# Pairing a minibinder with a strand of sucrose-6-phosphate hydrolase

An exposed β-strand offers backbone hydrogen bonds to almost any partner strand. The chemical problem is to suit its side chains too, and this site on sucrose-6-phosphate hydrolase from Enterobacterales mixes aromatic rings with charges of both signs.

Target: MKRNCTGQGNACDAPELDASRLEFELSAACAKLDFAGALHLTVDGNGLRLERASLQTGETLTRYWLGEVHHLRVLCDRSSVEIFINHGEGVMSSRYFPDQPARVRFEGASDITLRYWSLRGCMVE

Starting minibinder: EIIIALDPDGMGGSRRVGFFDEKGRKHYLEANLSADPEKLESQIEFLRKIMPNYTFEIKDNRLIITR

Co-folded model of the target and the binder:
Amino acid sequence: MKRNCTGQGNACDAPELDASRLEFELSAACAKLDFAGALHLTVDGNGLRLERASLQTGETLTRYWLGEVHHLRVLCDRSSVEIFINHGEGVMSSRYFPDQPARVRFEGASDITLRYWSLRGCMVE
Amino acid sequence: EIIIALDPDGMGGSRRVGFFDEKGRKHYLEANLSADPEKLESQIEFLRKIMPNYTFEIKDNRLIITR
């Protein structure tokens, strides 16, 4: 089941979403996304940065995709995030391990366009 | 040692590679370098900022990054 919601403005006005079974598309020059305090995405002029803590060591694991980001399509659930950069120019996937309900906050963004859909659960798996 | 190919048109890329910050923490990078010389210069400057413990050299149409 999908719902389409479009908004423009500063990230501080963007909704906090249930990320347990969610798809969203984001167009922004600058944005920061916080998935339940356990995984962070940063979009800026340099590209996309993904940060999370290692389960084994506790240290921050960081992945950089260096390049211009025009569009993100994100599929997420309670334990994973899959990111399609610029309609397929890049792909990042990561597990994350929140100790609180899976929710995503949009912060630090300007001139964003956000569309999102809640997804049906998978019958298999 | 990290090697990122630069195309004849000034475009360059890499597979995901690992690097270490000043505290010894490992991070990963995938580079999609621009064909625009000004943007490429900015990208390299950003790389210097996140990899301050590495040396940068352009040689034989490659960006060579060494610890």

The binder's third strand pairs with target Thr62, Tyr64 and Leu66, while its helix covers the last two. Residues not marked as the target's belong to the binder. Each round edits the best design so far, called the template. All structures and outcomes here are computed predictions, not assay results.

## Round 1

Problem: Rate Tyr28Glu/Glu30Ile/Asn32Lys as a change to predicted binding.

Solution: Beneficial, most likely. On the third strand, Glu28 forms a salt bridge with target Arg63, where tyrosine only packed. Ile30 offers target Trp65 a hydrocarbon in place of an acid, and Lys32 reaches target Glu89. Nearby, Ser14 meets target Trp65, and Ser14 and Arg16 hydrogen-bond to the target backbone at Glu89 and Val91. Better-matched charge and polarity probably help, and this becomes the template.

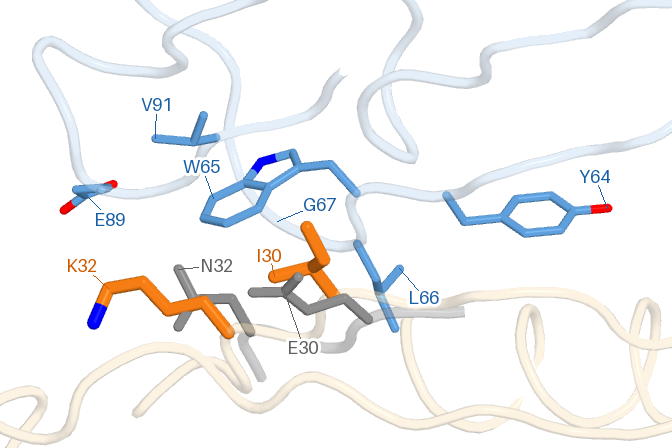
Glu30Ile/Asn32Lys beside target Trp65 and Glu89, with old side chains gray, new ones orange and target residues blue. In every panel, a dashed line is a polar contact in that particular model; the discussion ignores those that don't recur across predictions.

## Round 2

Problem: Would Val17Ala/Ile30Ala/Lys32Asp bind more weakly than the template, or more strongly?

Solution: Far more weakly, by prediction, with no reliable pose. Val17 has no steady target contact, but alanine at 30 probably covers little of target Trp65, and Asp32 may repel target Glu89.

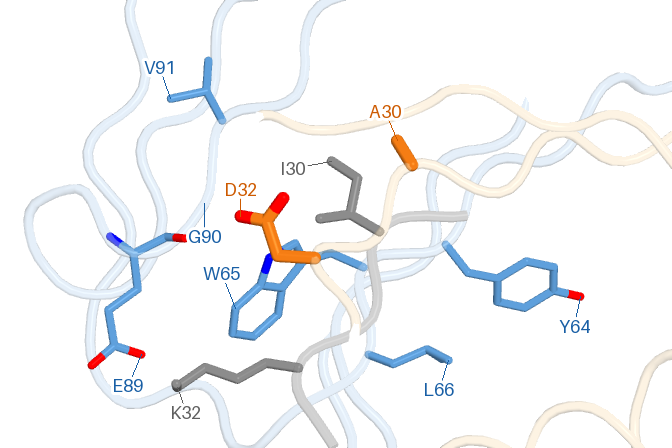
Ile30Ala/Lys32Asp near target Trp65 and Glu89.

## Round 3

Problem: Is Arg25Glu/Glu28Arg/Phe46Leu predicted to bind more strongly than the template?

Solution: No, far more weakly, and its placement is uncertain. The charge reversals plausibly turn salt bridges with target Glu59 and Arg63 into repulsions, while the helix loses a ring that covers target Tyr64 and Leu66.

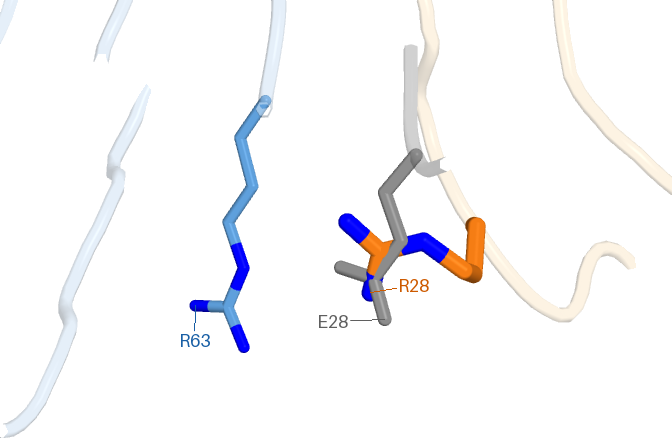
Glu28Arg near target Arg63, laid onto the template's pose.

## Round 4

Problem: Hypothetically, would Ala31Leu/Lys39Arg/Ile50Leu make binding worse or better?

Solution: Worse, as modelled. The three positions keep their target partners, Leu66, Glu68 and Tyr64. However, Ser14 and Arg16 lose their hydrogen bonds and Gln43 leaves target Leu66, suggesting that the new shapes shift the fit.

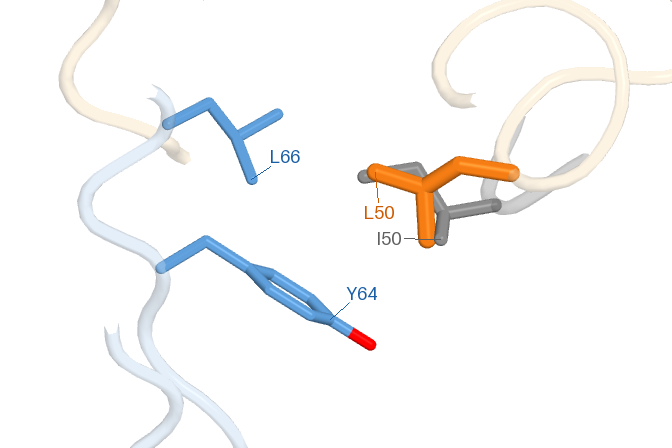
Ile50Leu beside target Tyr64 and Leu66.

## Round 5

Problem: Rate Glu28Met/Ile30Ser/Ile50Val for its predicted effect on binding.

Solution: Very harmful, most likely. The strands still pair and Val50 still meets target Tyr64. But methionine cannot form the salt bridge with target Arg63, and both Ser30 and Ser14 lose touch with target Trp65. Backbone pairing alone appears insufficient.

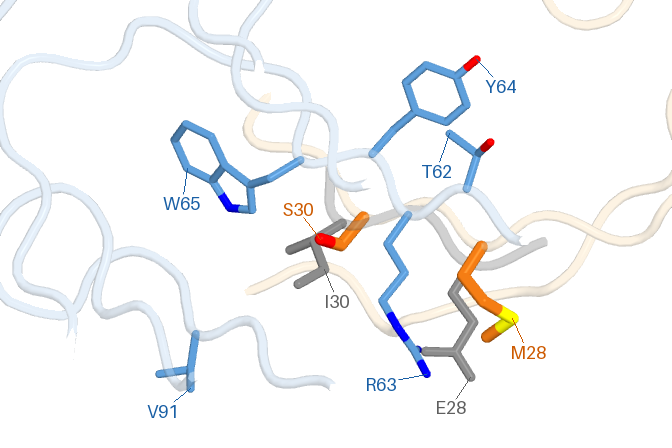
Glu28Met/Ile30Ser beside target Arg63 and Trp65.

## Round 6

Problem: Would Glu28Gln/Leu29Asn/Ile50Trp weaken or strengthen predicted binding?

Solution: Weaken it greatly, leaving no dependable pose. Glutamine removes the charge facing target Arg63. Around target Tyr64, Asn29 replaces a nonpolar contact with an amide, and Trp50 may be too bulky.

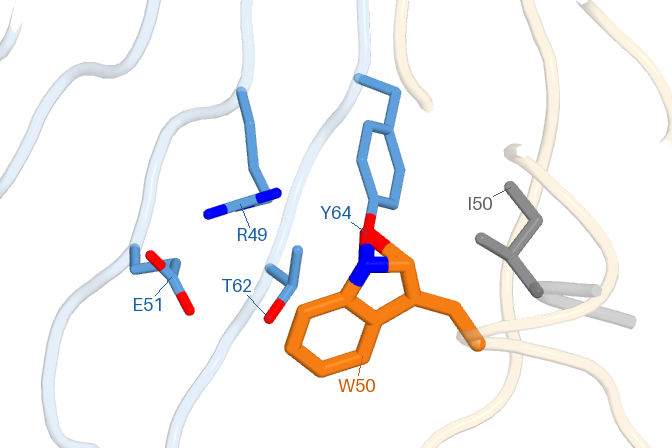
Ile50Trp near target Arg49 and Tyr64.

## Round 7

Problem: Is His27Tyr/Leu29Phe/Leu47His a stronger binder than the template?

Solution: No, it is predicted to be far weaker, without a trustworthy pose. Larger rings on the strand may crowd target Thr62 and Tyr64, while His47 brings polarity where leucine meets target Leu66.

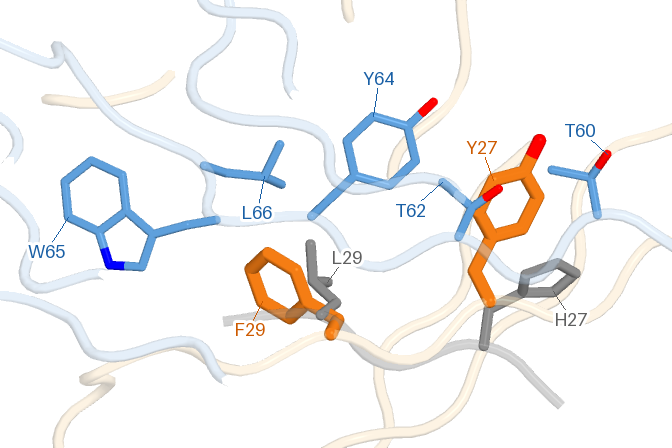
His27Tyr/Leu29Phe near target Thr62 and Tyr64.

## Round 8

Problem: Would Phe19Leu/Phe46Tyr/Leu47Phe make modelled binding worse or better?

Solution: Much worse, and no convincing complex forms. The original residues, from the second strand and helix, enclose target Tyr64 and Leu66. This cluster may not tolerate reshaping or an added hydroxyl.

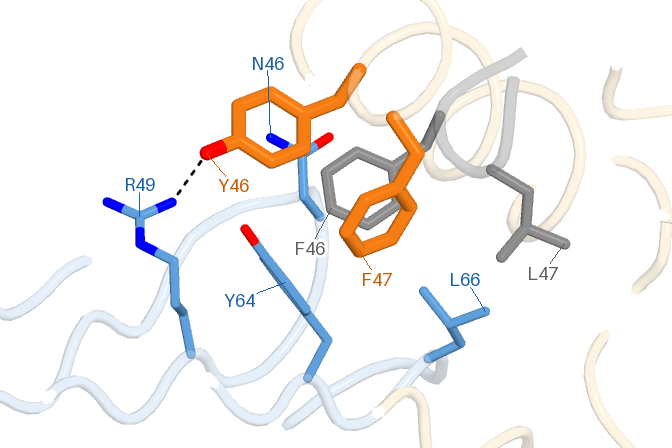
Phe46Tyr/Leu47Phe near target Asn46, Tyr64 and Leu66.

## Round 9

Problem: Rate Met11Lys/Glu38Ala/Ser42Lys as a change to predicted binding.

Solution: Beneficial, most likely. Loop position 11 and helix positions 38 and 42 make no steady target contact before or after, although Ile30 now reaches target Met92. The contacts do not clearly explain the gain; added positive charge might suit the site's glutamates. This becomes the template.

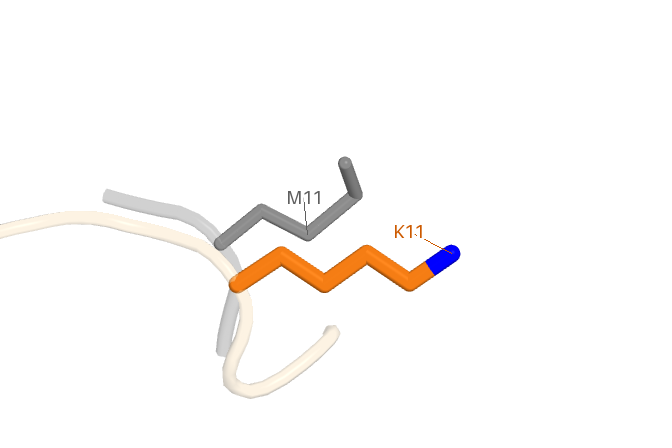
Met11Lys, with no target residue close enough to draw.

## Round 10

Problem: Would Glu28Leu/Lys39Glu/Gln43Arg bind more weakly or more strongly?

Solution: Far more weakly, by prediction. Leu28 touches target Arg63 without pairing its charge, Glu39 forfeits the salt bridge to target Glu68, and position 43 trades target Leu66 for target Gly67. Arg25 also loses its bridge to target Glu59, so lost charge pairing is a plausible cause.

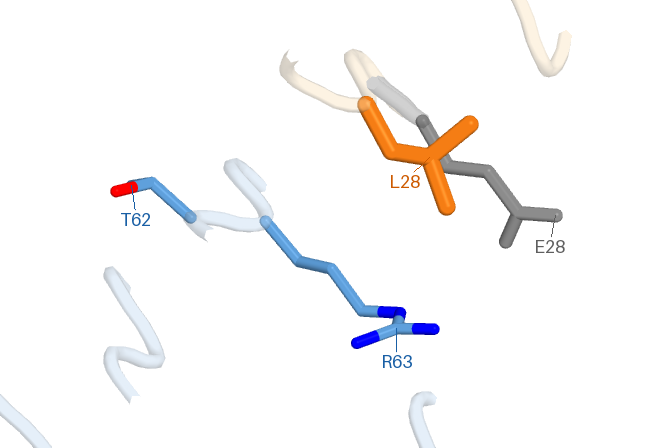
Glu28Leu beside target Thr62 and Arg63.

## Round 11

Problem: Is Ser14Ala/Arg16Lys/Ile30Ser expected to be a stronger binder?

Solution: No, far weaker. Ala14 and Lys16 lose the hydrogen bonds to the target backbone at Glu89 and Val91. Ser30 keeps its strand pairing but gives up target Trp65 and Met92, probably leaving that patch poorly covered.

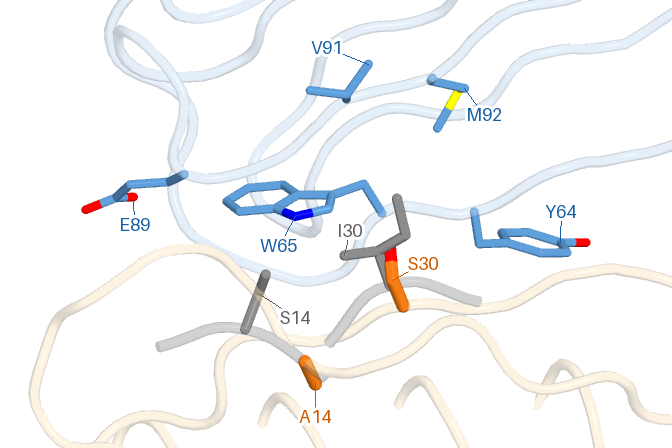
Ser14Ala/Ile30Ser near target Trp65, Glu89 and Met92.

## Round 12

Problem: Hypothetically, would His27Asn/Gln43Val make binding worse or better?

Solution: Much worse, as modelled. Asn27 still hydrogen-bonds to target Thr62, but the shorter Val43 only grazes target Leu66. Leu29 slips from target Tyr64 to target Leu66 and Ser14 leaves target Trp65, suggesting looser packing around both rings.

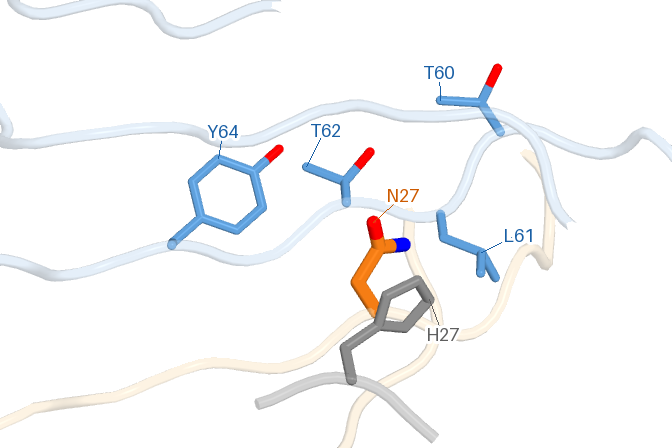
His27Asn beside target Thr62 and Tyr64.

## Round 13

Problem: Rate Glu28Arg/Ile30Ser/Lys32Pro for its predicted effect on binding.

Solution: Very harmful, most likely, with no credible pose. Arg28 would face the like charge of target Arg63, Ser30 offers target Trp65 little surface, and proline lacks the backbone NH used in strand pairing.

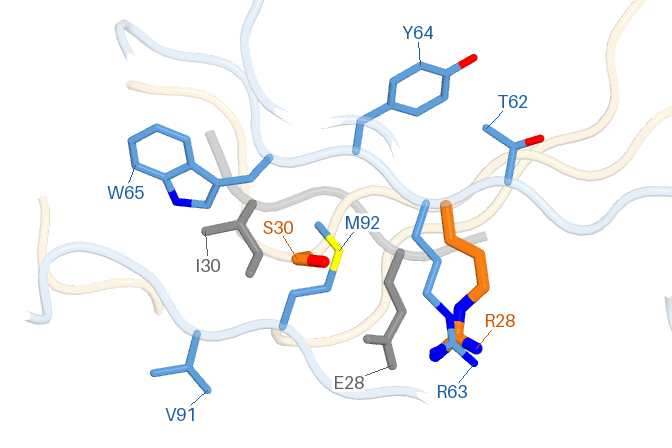
Glu28Arg/Ile30Ser near target Arg63 and Trp65.

## Round 14

Problem: Would His27Val/Arg67Asn weaken or strengthen predicted binding?

Solution: Strengthen it, most likely. Val27 exchanges a hydrogen bond to the backbone of target Thr62 for packing against target Thr62 and Tyr64. Branched, nonpolar valine suits a strand, which may outweigh the lost Arg25 salt bridge and the lost contact with target Met92. Terminal position 67 makes no steady contact either way, though it could contribute. Both edits enter the template.

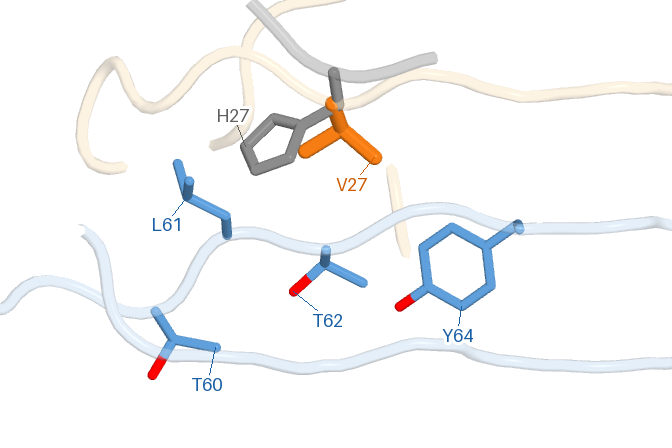
His27Val beside target Thr62 and Tyr64.

## Round 15

Problem: Is Lys39Arg/Lys42Arg predicted to be a stronger binder?

Solution: No, about equivalent. Arg39 rests against target Glu68 instead of forming a salt bridge, and position 42 still has no steady partner. Both edits conserve charge, perhaps explaining the tie. The template stays.

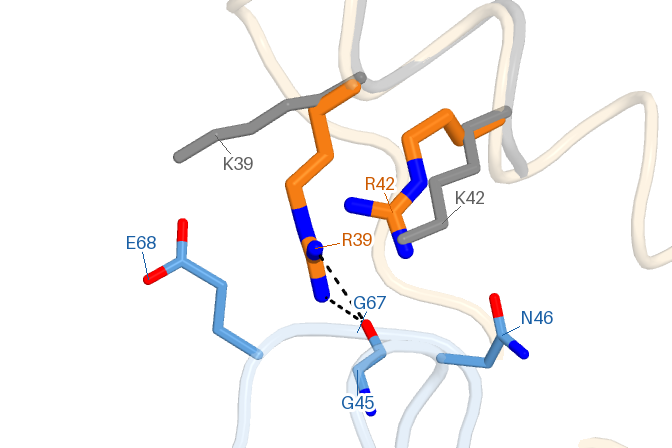
Lys39Arg/Lys42Arg near target Asn46 and Glu68.

## Round 16

Problem: Would Lys32Tyr/Lys42Leu make modelled binding worse or better?

Solution: Much worse. Tyr32 keeps target Trp65 but loses target Glu89, and Ser14, Ala31 and Gln43 all lose packing. Leu42, like the lysine, makes no steady contact. Removing two positive charges may contribute.

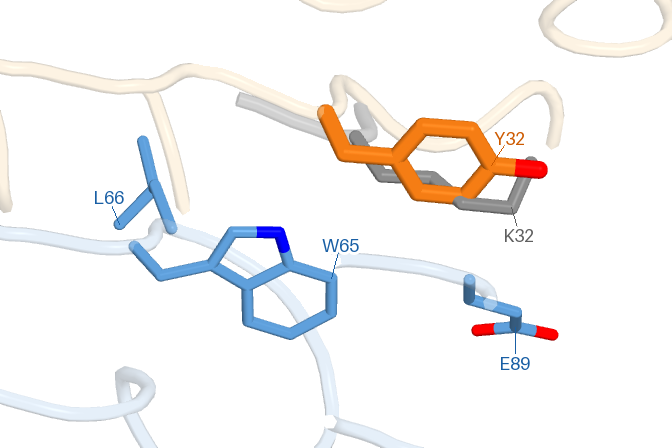
Lys32Tyr beside target Trp65 and Glu89.

## Round 17

Problem: Rate Leu29Ile/Ala31Pro/Leu47Ile as a change to predicted binding.

Solution: Very harmful, most likely, and the binder cannot be placed reliably. Proline may distort the pairing strand, while the isoleucines reshape surfaces that meet target Tyr64 and Leu66.

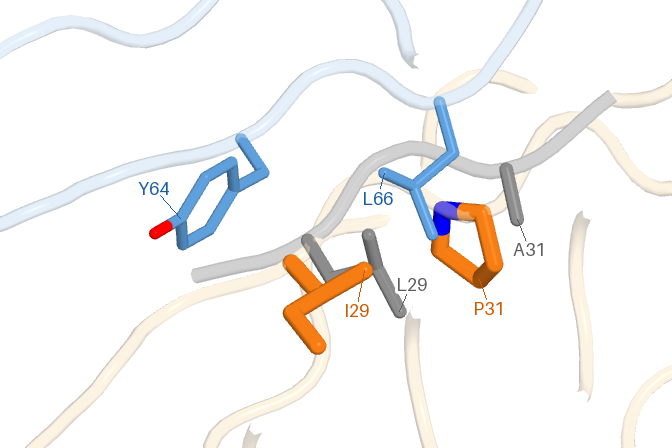
Leu29Ile/Ala31Pro near target Tyr64 and Leu66.

## Round 18

Problem: Would Leu29Gln/Ile30Thr/Ile50His bind more weakly or more strongly?

Solution: Far more weakly, by prediction, with no clear pose. Three hydrocarbon side chains that meet target Tyr64 or Trp65 become polar, and are probably costlier to bury.

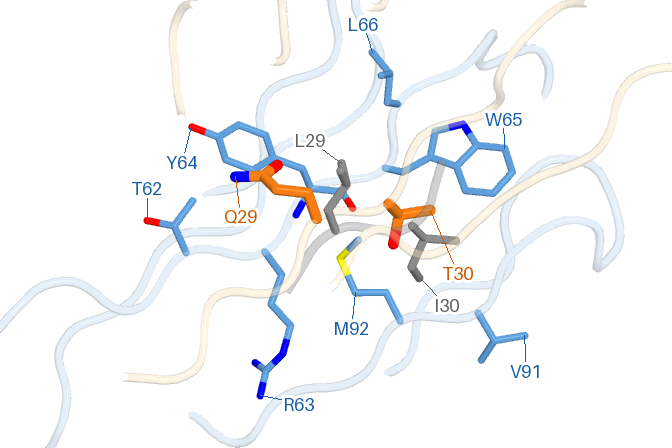
Leu29Gln/Ile30Thr near target Tyr64 and Trp65, laid onto the template's pose.

## Round 19

Problem: Is Arg25Lys/Glu28Tyr/Gln43Tyr expected to be a stronger binder?

Solution: No, far weaker. Lys25 and Tyr43 gain hydrogen bonds to the target backbone at Thr60 and Glu68. These apparently cannot offset losing the salt bridge to target Arg63 and the packing of Lys32 against target Trp65 and Glu89.

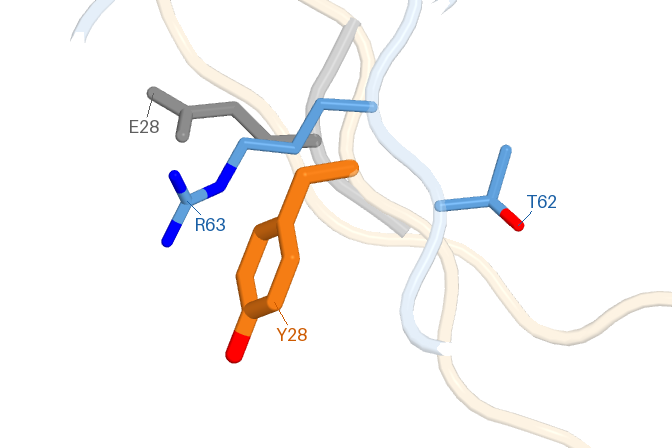
Glu28Tyr beside target Thr62 and Arg63.

## What this target wants

The best design carries the edits of rounds 1, 9 and 14, and is predicted to bind far better than the start.

Final sequence: EIIIALDPDGKGGSRRVGFFDEKGRKVELIAKLSADPAKLEKQIEFLRKIMPNYTFEIKDNRLIITN

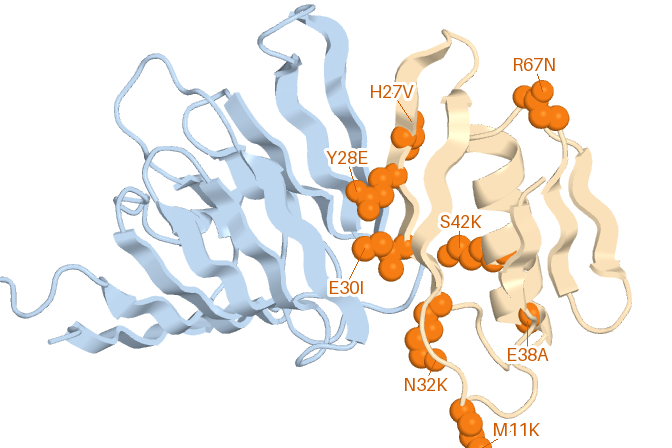
The final complex, with the target pale blue, the binder pale orange and side chains that differ from the start as orange spheres.

The predictions favor a paired strand with matching side chains: an acid at 28 for target Arg63, a branched hydrocarbon at 30 for target Trp65, and lysine at 32 beside target Trp65 and Glu89. On the other face, they favor nonpolar Val27, Leu29, Ala31, Phe46, Leu47 and Ile50 around target Tyr64 and Leu66, with Gln43 alongside. Ser14 and Arg16 add hydrogen bonds to the target backbone, and a positive residue at 39 faces target Glu68.

They disfavor reversing the paired charges, small or polar residues at 30, proline in the pairing strand, and extra bulk or polarity in the nonpolar cluster. Because the edits always come in groups, each single-position preference remains an inference.